A minibinder against a DUF5063 domain-containing protein

The target was a DUF5063 domain-containing protein from Flavobacteriaceae.

Target sequence: MEELEHVPLYKKAKDIQNLVDSVVDVIMDSQLEYETEQEGQMIDDSLTYLGENSDLIPQKIALVHGEDIPYNEKMESACFIKNAAIEILTDLDHIELSGYKDIEYFDLLRNEIDDFRILFAEWVTTFDPWDYEIDRWGLFNPPGVKYDDYDPDDDLPFDIDDFFEDL

Starting binder sequence: MRFEELEDALRRMMRRLYRLARKVENPDDKRELRRKIKEFRDIAYELIYRPGLTSDEQADLLEQLVDVAYDIKDLLKRIFA

The two are predicted to dock like this:
Amino acid sequence: MEELEHVPLYKKAKDIQNLVDSVVDVIMDSQLEYETEQEGQMIDDSLTYLGENSDLIPQKIALVHGEDIPYNEKMESACFIKNAAIEILTDLDHIELSGYKDIEYFDLLRNEIDDFRILFAEWVTTFDPWDYEIDRWGLFNPPGVKYDDYDPDDDLPFDIDDFFEDL
Amino acid sequence: MRFEELEDALRRMMRRLYRLARKVENPDDKRELRRKIKEFRDIAYELIYRPGLTSDEQADLLEQLVDVAYDIKDLLKRIFA
């Protein structure tokens, strides 16, 4: 059992969050003169999305960090995390297309997202496919589990002596 | 019992134990139960998936599996007494 602050994926997520905060601050401090009002609004919208996406990633990692979280719930959060990381890249592209010119910090952030991707893929391999609830929507089941599989009633209490008799 | 039948039986047993553990309200009991379930899982994984097991290694793993199963059984009796 590992503290959240020592999980490599979480540490990288916090690094990305801090870097996004810095990028947002730099852009906001440099936006004294827009070419048009529309350009200013598009940049402001993209900065808002950038912040929201970077905040979501560590939150979702924390949400499913516990040991009592079944595979389907971990995978669902993983999908939100992946999407948020990809959207950060999109937000950077939109800022560039809106006319912002000083993009050297964007490459640093893109590199951090690529490093995060590698840690993310490794993190997903730690999800236990034997510890799951059936996703009846069919998206987040471990391999070999179908959305319509029969799930026998496992009411509590169960017969402890009978349960272990098979082994 | 054939190897595929053993894997299926252990997988179903493990899932039922995990689902049972989620229903345990006392956090110390839940943690202890989950630790034992993971210990059982690790032994089961070795038994099912490790290539080249000798007969002696297989017997050792089976003995360990049974020992942990009894620990889980005792723990469940205490928790749900």

Every structure and change in binding described here was computed, and none was measured.

1. M13->K replaced a methionine in binder helix 1 that lay against target F163, F164 and L167. The mutant was expected to bind about as tightly as its parent, the starting design, which was retained. K13 kept F163 and hydrogen-bonded to its backbone, a gain that may have offset the lost hydrophobic contacts.

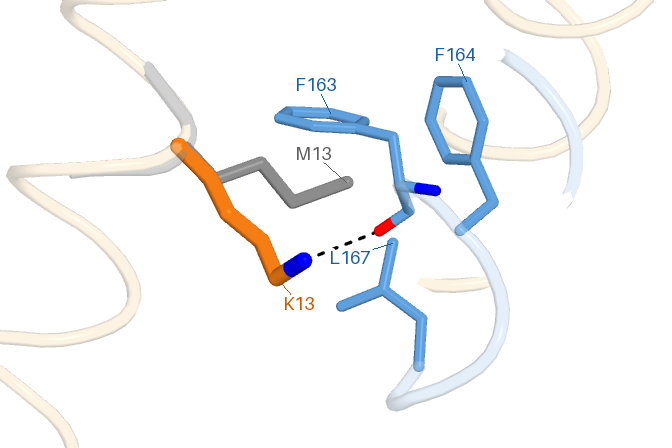
M13->K beside target F163, F164 and L167, with the old side chain in gray, the new one in orange and target residues in blue. The close-ups each come from a single predicted structure, whose polar contacts are dashed; the description keeps to bonds found in a majority of the models.

2. R41->Y changed a helix 2 arginine that formed a salt bridge with target D128 and rested on target W130. Predicted affinity fell sharply, and the parent was kept. The mutant could not be placed reliably on the target, so its contacts were unknown. The likely cost was the charge pairing with D128, which tyrosine cannot supply.

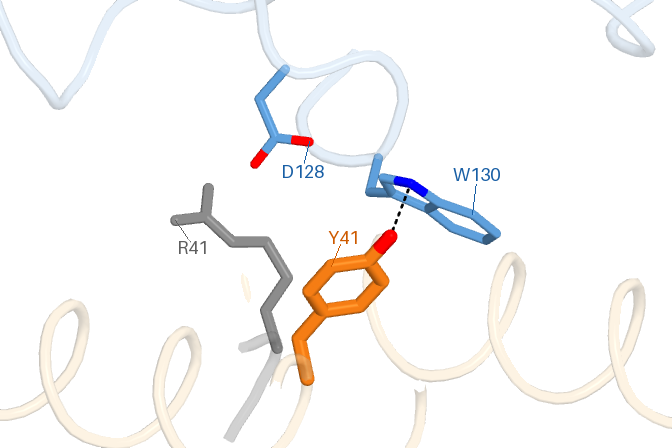
R41->Y with target D128 and W130.

3. Y18->H/K23->Q altered helix 1, where Y18 hydrogen-bonded to target D128 and touched target W130 and D131, while K23 had no lasting partner. Modelled target engagement was comparable to the parent's, and neither mutation was kept. H18 left D128 and W130 but hydrogen-bonded to D131, perhaps in compensation. Binder R34 lost its salt bridge to D131, and binder I48 its contact with W130.

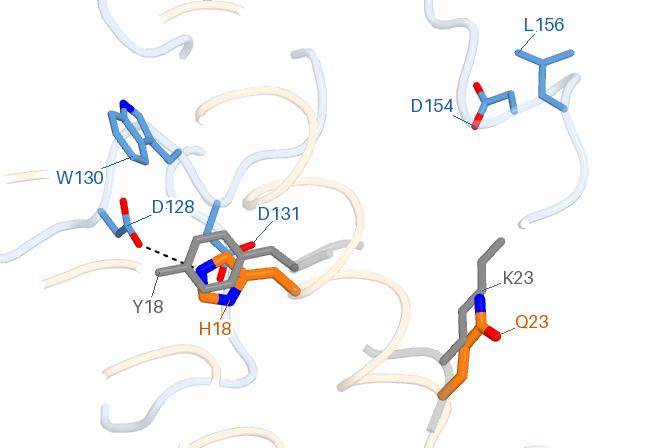
Y18->H/K23->Q with target D128, W130, D131, D154 and L156.

4. R22->F/Y45->F changed a helix 1 arginine that touched target D68 and P70 and paired with target D131 and E133, along with a helix 2 tyrosine beside target W130. The resulting binder was predicted to grip far less firmly than the parent and was dropped. No dependable model of the complex emerged. Losing a positive charge among carboxylates seemed a likelier cause than losing a hydroxyl, but neither mutation was tested alone.

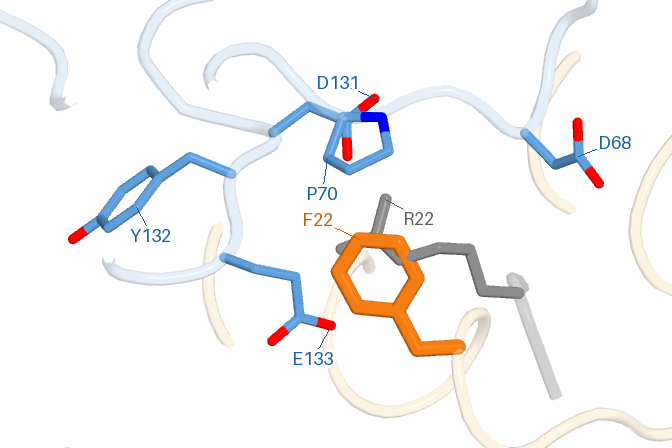
R22->F among target D68, P70, D131, Y132 and E133.

5. A9->V/K38->L replaced a helix 1 alanine with no regular target contact and a helix 2 lysine salt-bridged to target E67. In predicted binding this was an improvement, and the mutant became the parent. V9 grazed target D166, L38 made no persistent contact, and binder R16 gained a hydrogen bond to the backbone of target D153. The lost salt bridge was apparently dispensable, but the contacts did not clearly explain the gain, and neither mutation could be credited separately.

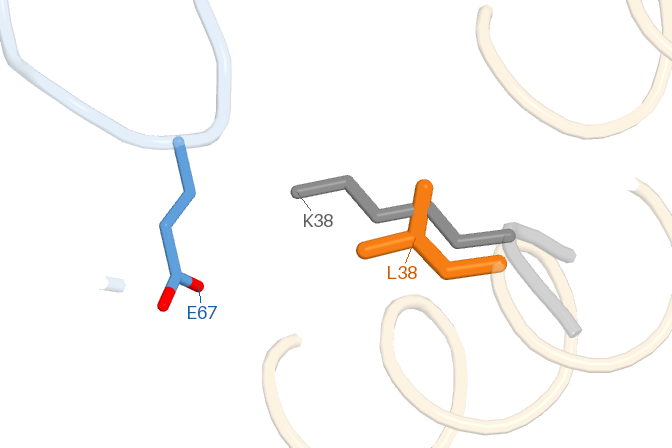
K38->L beside target E67.

6. L20->P replaced a helix 1 leucine that sat against target F158. With it, the binder was expected to bind far less tightly, so the parent stood. No trustworthy bound arrangement was found. Proline lacks the backbone amide hydrogen that a helix relies on, and it probably distorted a helix carrying much of the interface.

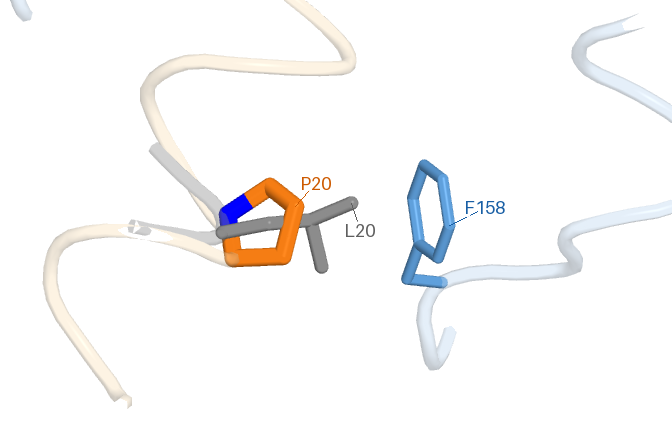
L20->P beside target F158.

7. Y18->R exchanged the helix 1 tyrosine that hydrogen-bonded to target D128 and lay against that residue and target W130 and D131. Computed affinity was greatly reduced, and the mutation was discarded. R18 formed salt bridges with both aspartates but left W130. Binder R16 also lost its hydrogen bonds to the target backbone, and binder R22 its bridge to target E133. The long, charged side chain may have unsettled neighbouring interactions worth more than its new ones.

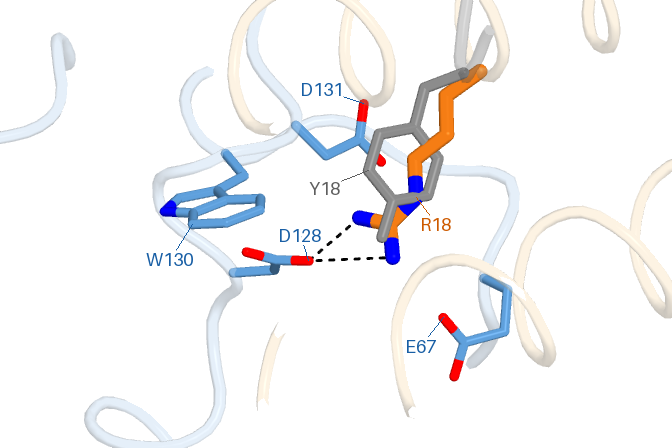
Y18->R with target E67, D128, W130 and D131.

8. K77->R changed a helix 3 lysine that touched target I160 and paired with target D161. It had no clear effect on predicted engagement, and the parent remained. R77 reproduced both contacts, suggesting that either long, positive side chain suited the position.

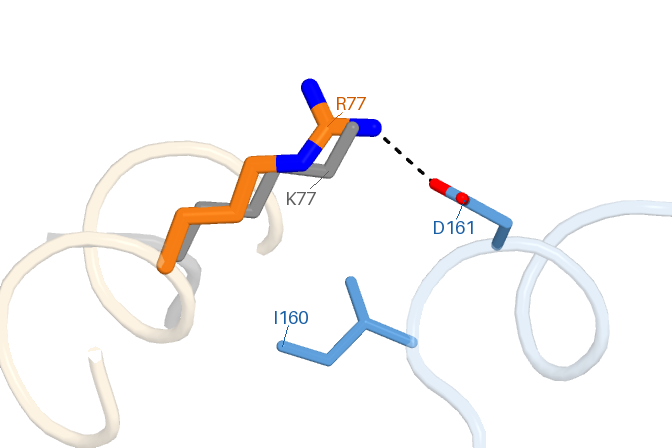
K77->R with target I160 and D161.

9. R15->S shortened a helix 1 residue that lay on target Y132, hydrogen-bonded to its backbone and formed salt bridges with target E133, D151 and D153. The mutant's predicted grip was weaker than the parent's, and it was set aside. S15 still touched Y132 and made a backbone-to-backbone hydrogen bond with target W130, but the salt bridges vanished, as did binder R16's bonds to the target backbone. Serine probably lacked the reach and charge that this acidic cluster called for.

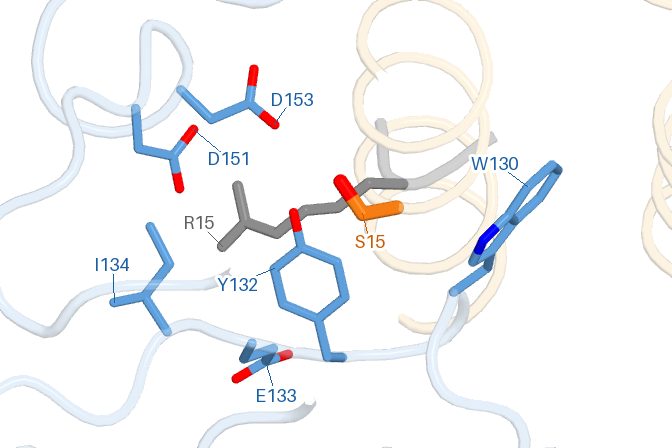
R15->S with target W130, Y132, E133, I134, D151 and D153.

10. M14->V replaced a helix 1 methionine resting on target W130. The mutant improved on the parent in computed binding and took its place, carrying V9 and L38 forward too. V14 still met W130, and binder R41 regained a contact with that ring which it had made in the starting design. The compact valine may have left room for the tryptophan and arginine to settle together.

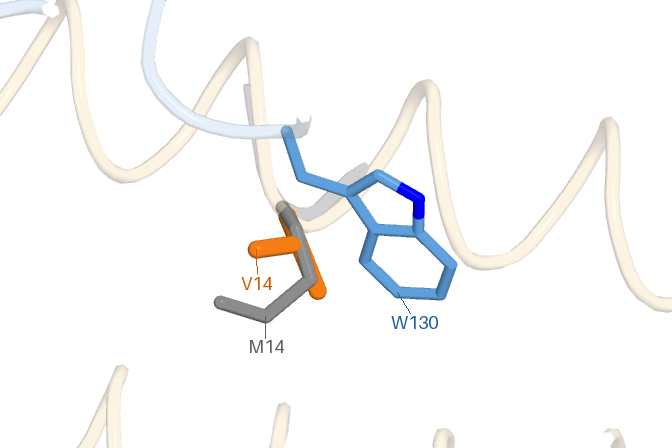
M14->V beside target W130.

11. R16->H/A69->I involved helices 1 and 3. R16 had hydrogen-bonded to the backbone of target D153 and L156 and touched target F158 and F163, while A69 met target F164. The mutant was expected to bind about as tightly as the parent and was not adopted. H16 kept F158 and F163 without the hydrogen bonds, binder R15 lost its bridge to D153, and I69 added target L167. Extra hydrophobic contact may have balanced the polar losses.

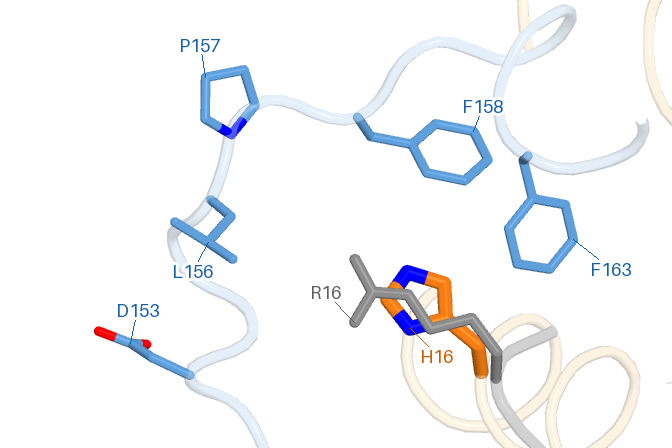
R16->H with target D153, L156, P157, F158 and F163.

12. M13->K/L75->I changed the helix 1 methionine against target F163, F164 and L167, plus a helix 3 leucine with no stable target contact. Predicted affinity was essentially unchanged, and the parent was kept. K13 lost F164 but hydrogen-bonded to the F163 backbone and paired with target D166, while I75 stayed out of contact. Polar gains again seemed to make up for reduced packing.

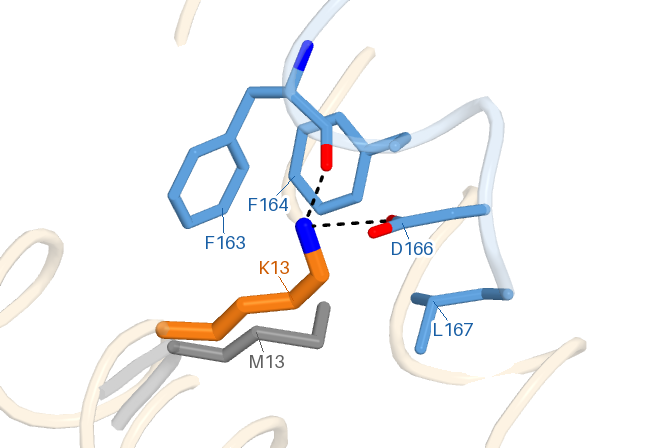
M13->K with target F163, F164, D166 and L167.

13. R31->K/K73->G altered a helix 2 arginine that only brushed target E67 and a helix 3 lysine that lay along target I160 and F164 and paired with target D161. Modelled engagement stayed near that of the parent, which was retained. K31 had no lasting contact, G73 scarcely reached I160 and F164, and binder L76 lost F164. The contacts did not explain this tolerance, though binder K77's own bridge to D161 may have cushioned the loss.

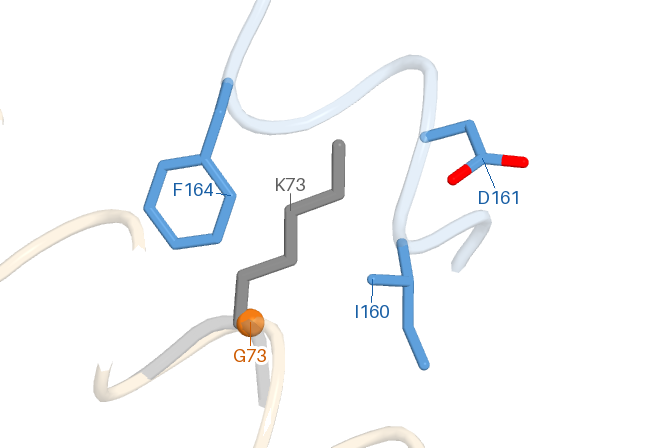
K73->G with target I160, D161 and F164.

14. M13->K was made alone on the current parent, again removing the methionine that met target F163, F164 and L167. It yielded a binder predicted to hold on about as firmly, and it was not carried forward. K13 touched F163, bonded to its backbone and formed a salt bridge with target D166. The position appeared to lie where hydrophobic and acidic surfaces met, so that either chemistry served.

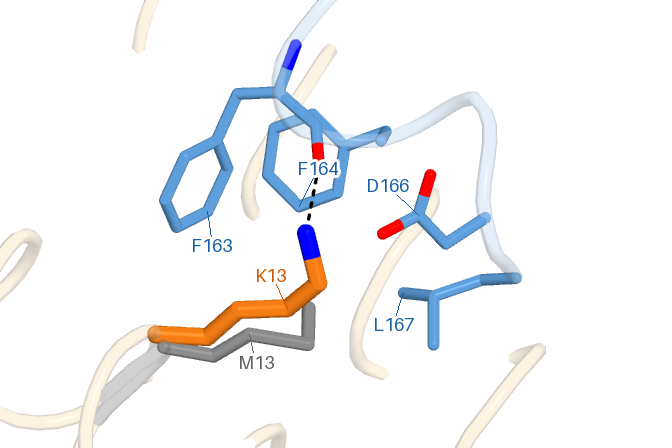
M13->K near target F163, F164, D166 and L167.

15. R16->F/L20->R replaced the helix 1 arginine that reached target D153, L156, F158 and F163 and the nearby leucine on F158. Predicted binding showed no real change from the parent, which stayed. The binder shifted, however, with F16 lying on target D154, D155 and L156 and R20 just reaching D154. Binder V9 and M13 picked up F163 and F158 respectively, while binder L17 lost F163. Covering the same phenylalanines with other residues may have preserved the balance.

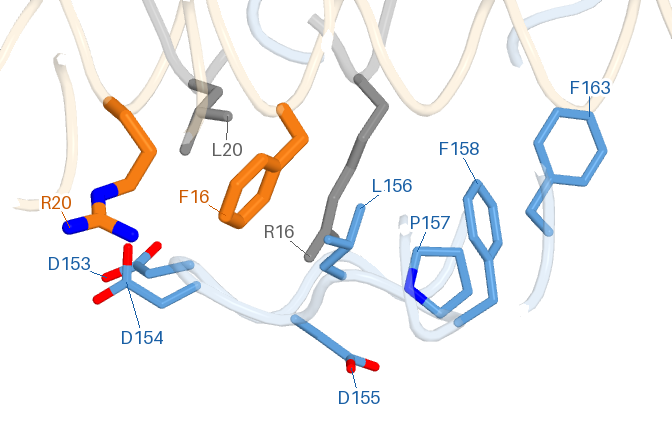
R16->F/L20->R with target D153 through F158, and F163.

16. I48->V trimmed a helix 2 isoleucine that touched target W130. The mutant was expected to bind roughly as tightly as the parent and was not kept. V48 hardly reached the ring, and binder R34 lost its bridge to target D131. Binder Y49 came into contact with W130, possibly making up for the shorter side chain.

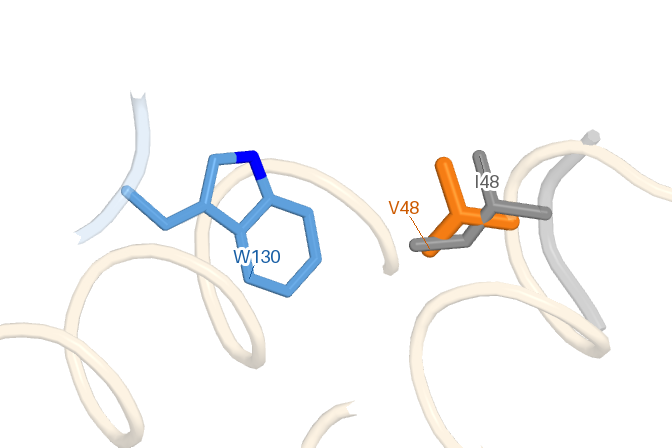
I48->V beside target W130.

17. E7->D/A21->M changed helix 1, where E7 had no consistent target contact and A21 lightly touched target D68. Predicted affinity was reduced, and the parent was retained. D7 remained out of contact and M21 pressed against D68. Binder R16 lost target F158 and its hydrogen bond to target D153, and binder R22 lost its bridge to target E133. Added bulk against the acidic loop may have displaced the helix, although the two mutations were not separated.

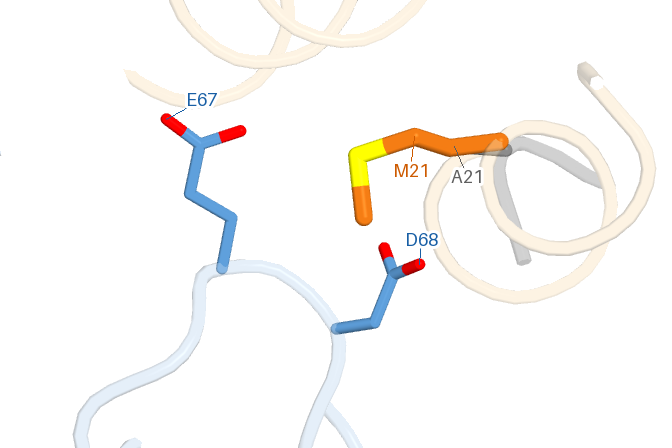
A21->M with target E67 and D68.

18. L62->M replaced a helix 3 leucine that made no sustained contact with the target. Computed engagement was comparable to the parent's, and the mutation was not adopted. M62 likewise stayed off the target. Elsewhere, binder R16 traded its backbone partner, target D153, for P157, binder L17 took over from L76 on target F164, and binder K73 lost its bridge to target D161. These indirect changes seemed to cancel.

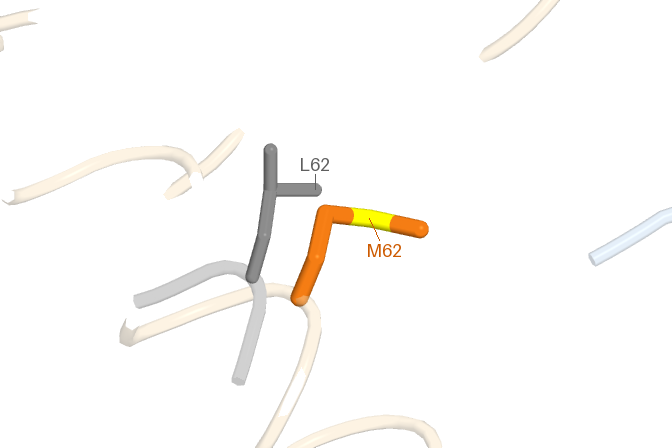
L62->M, with no target residue close enough to be drawn.

The best design was mutant 10, which carried A9->V/M14->V/K38->L. It was predicted to bind far better than the starting design, and its interface was modelled with confidence.

Final binder sequence: MRFEELEDVLRRMVRRLYRLARKVENPDDKRELRRKILEFRDIAYELIYRPGLTSDEQADLLEQLVDVAYDIKDLLKRIFA

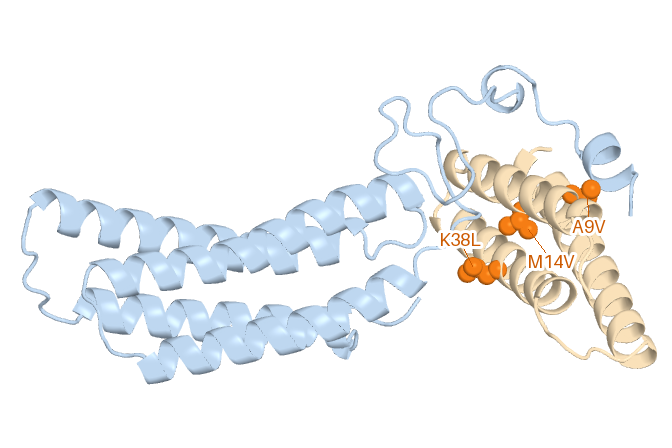
The whole final complex, with the target in pale blue, the binder in pale orange and the side chains that differ from the start as orange spheres.

Overall, the predictions favored a helical binder that met the target's acidic loops with long, positive side chains while covering its aromatic residues. The clearest cases were binder R41, at target D128 and W130, and binder R15, at target D151 and D153. Binder R22, at target D131 and E133, probably belonged with them, though it was changed only in a double mutant. Binder R19, K30 and R34 made further salt bridges that were never tested directly.

Target W130 was surrounded by binder R11, V14, Y18, R41, A44, Y45 and I48. Here the predictions preferred compact valine to methionine at position 14, and a neutral, hydrogen-bonding ring to arginine at position 18. Target F158, I160, F163 and F164 were covered by binder positions 13, 16, 17, 20, 69, 72, 73, 76 and 77, using nonpolar residues or the long stems of lysine and arginine. That patch accepted several substitutions, though none improved predicted binding.

The predictions argued against removing the arginines at binder positions 15 and 41, and probably 22, against proline within helix 1, and tentatively against bulk at position 21. They also gave no general reward for salt bridges: Y18->R formed new ones and was predicted to bind far worse, whereas A9->V/K38->L gave one up and was predicted to bind better.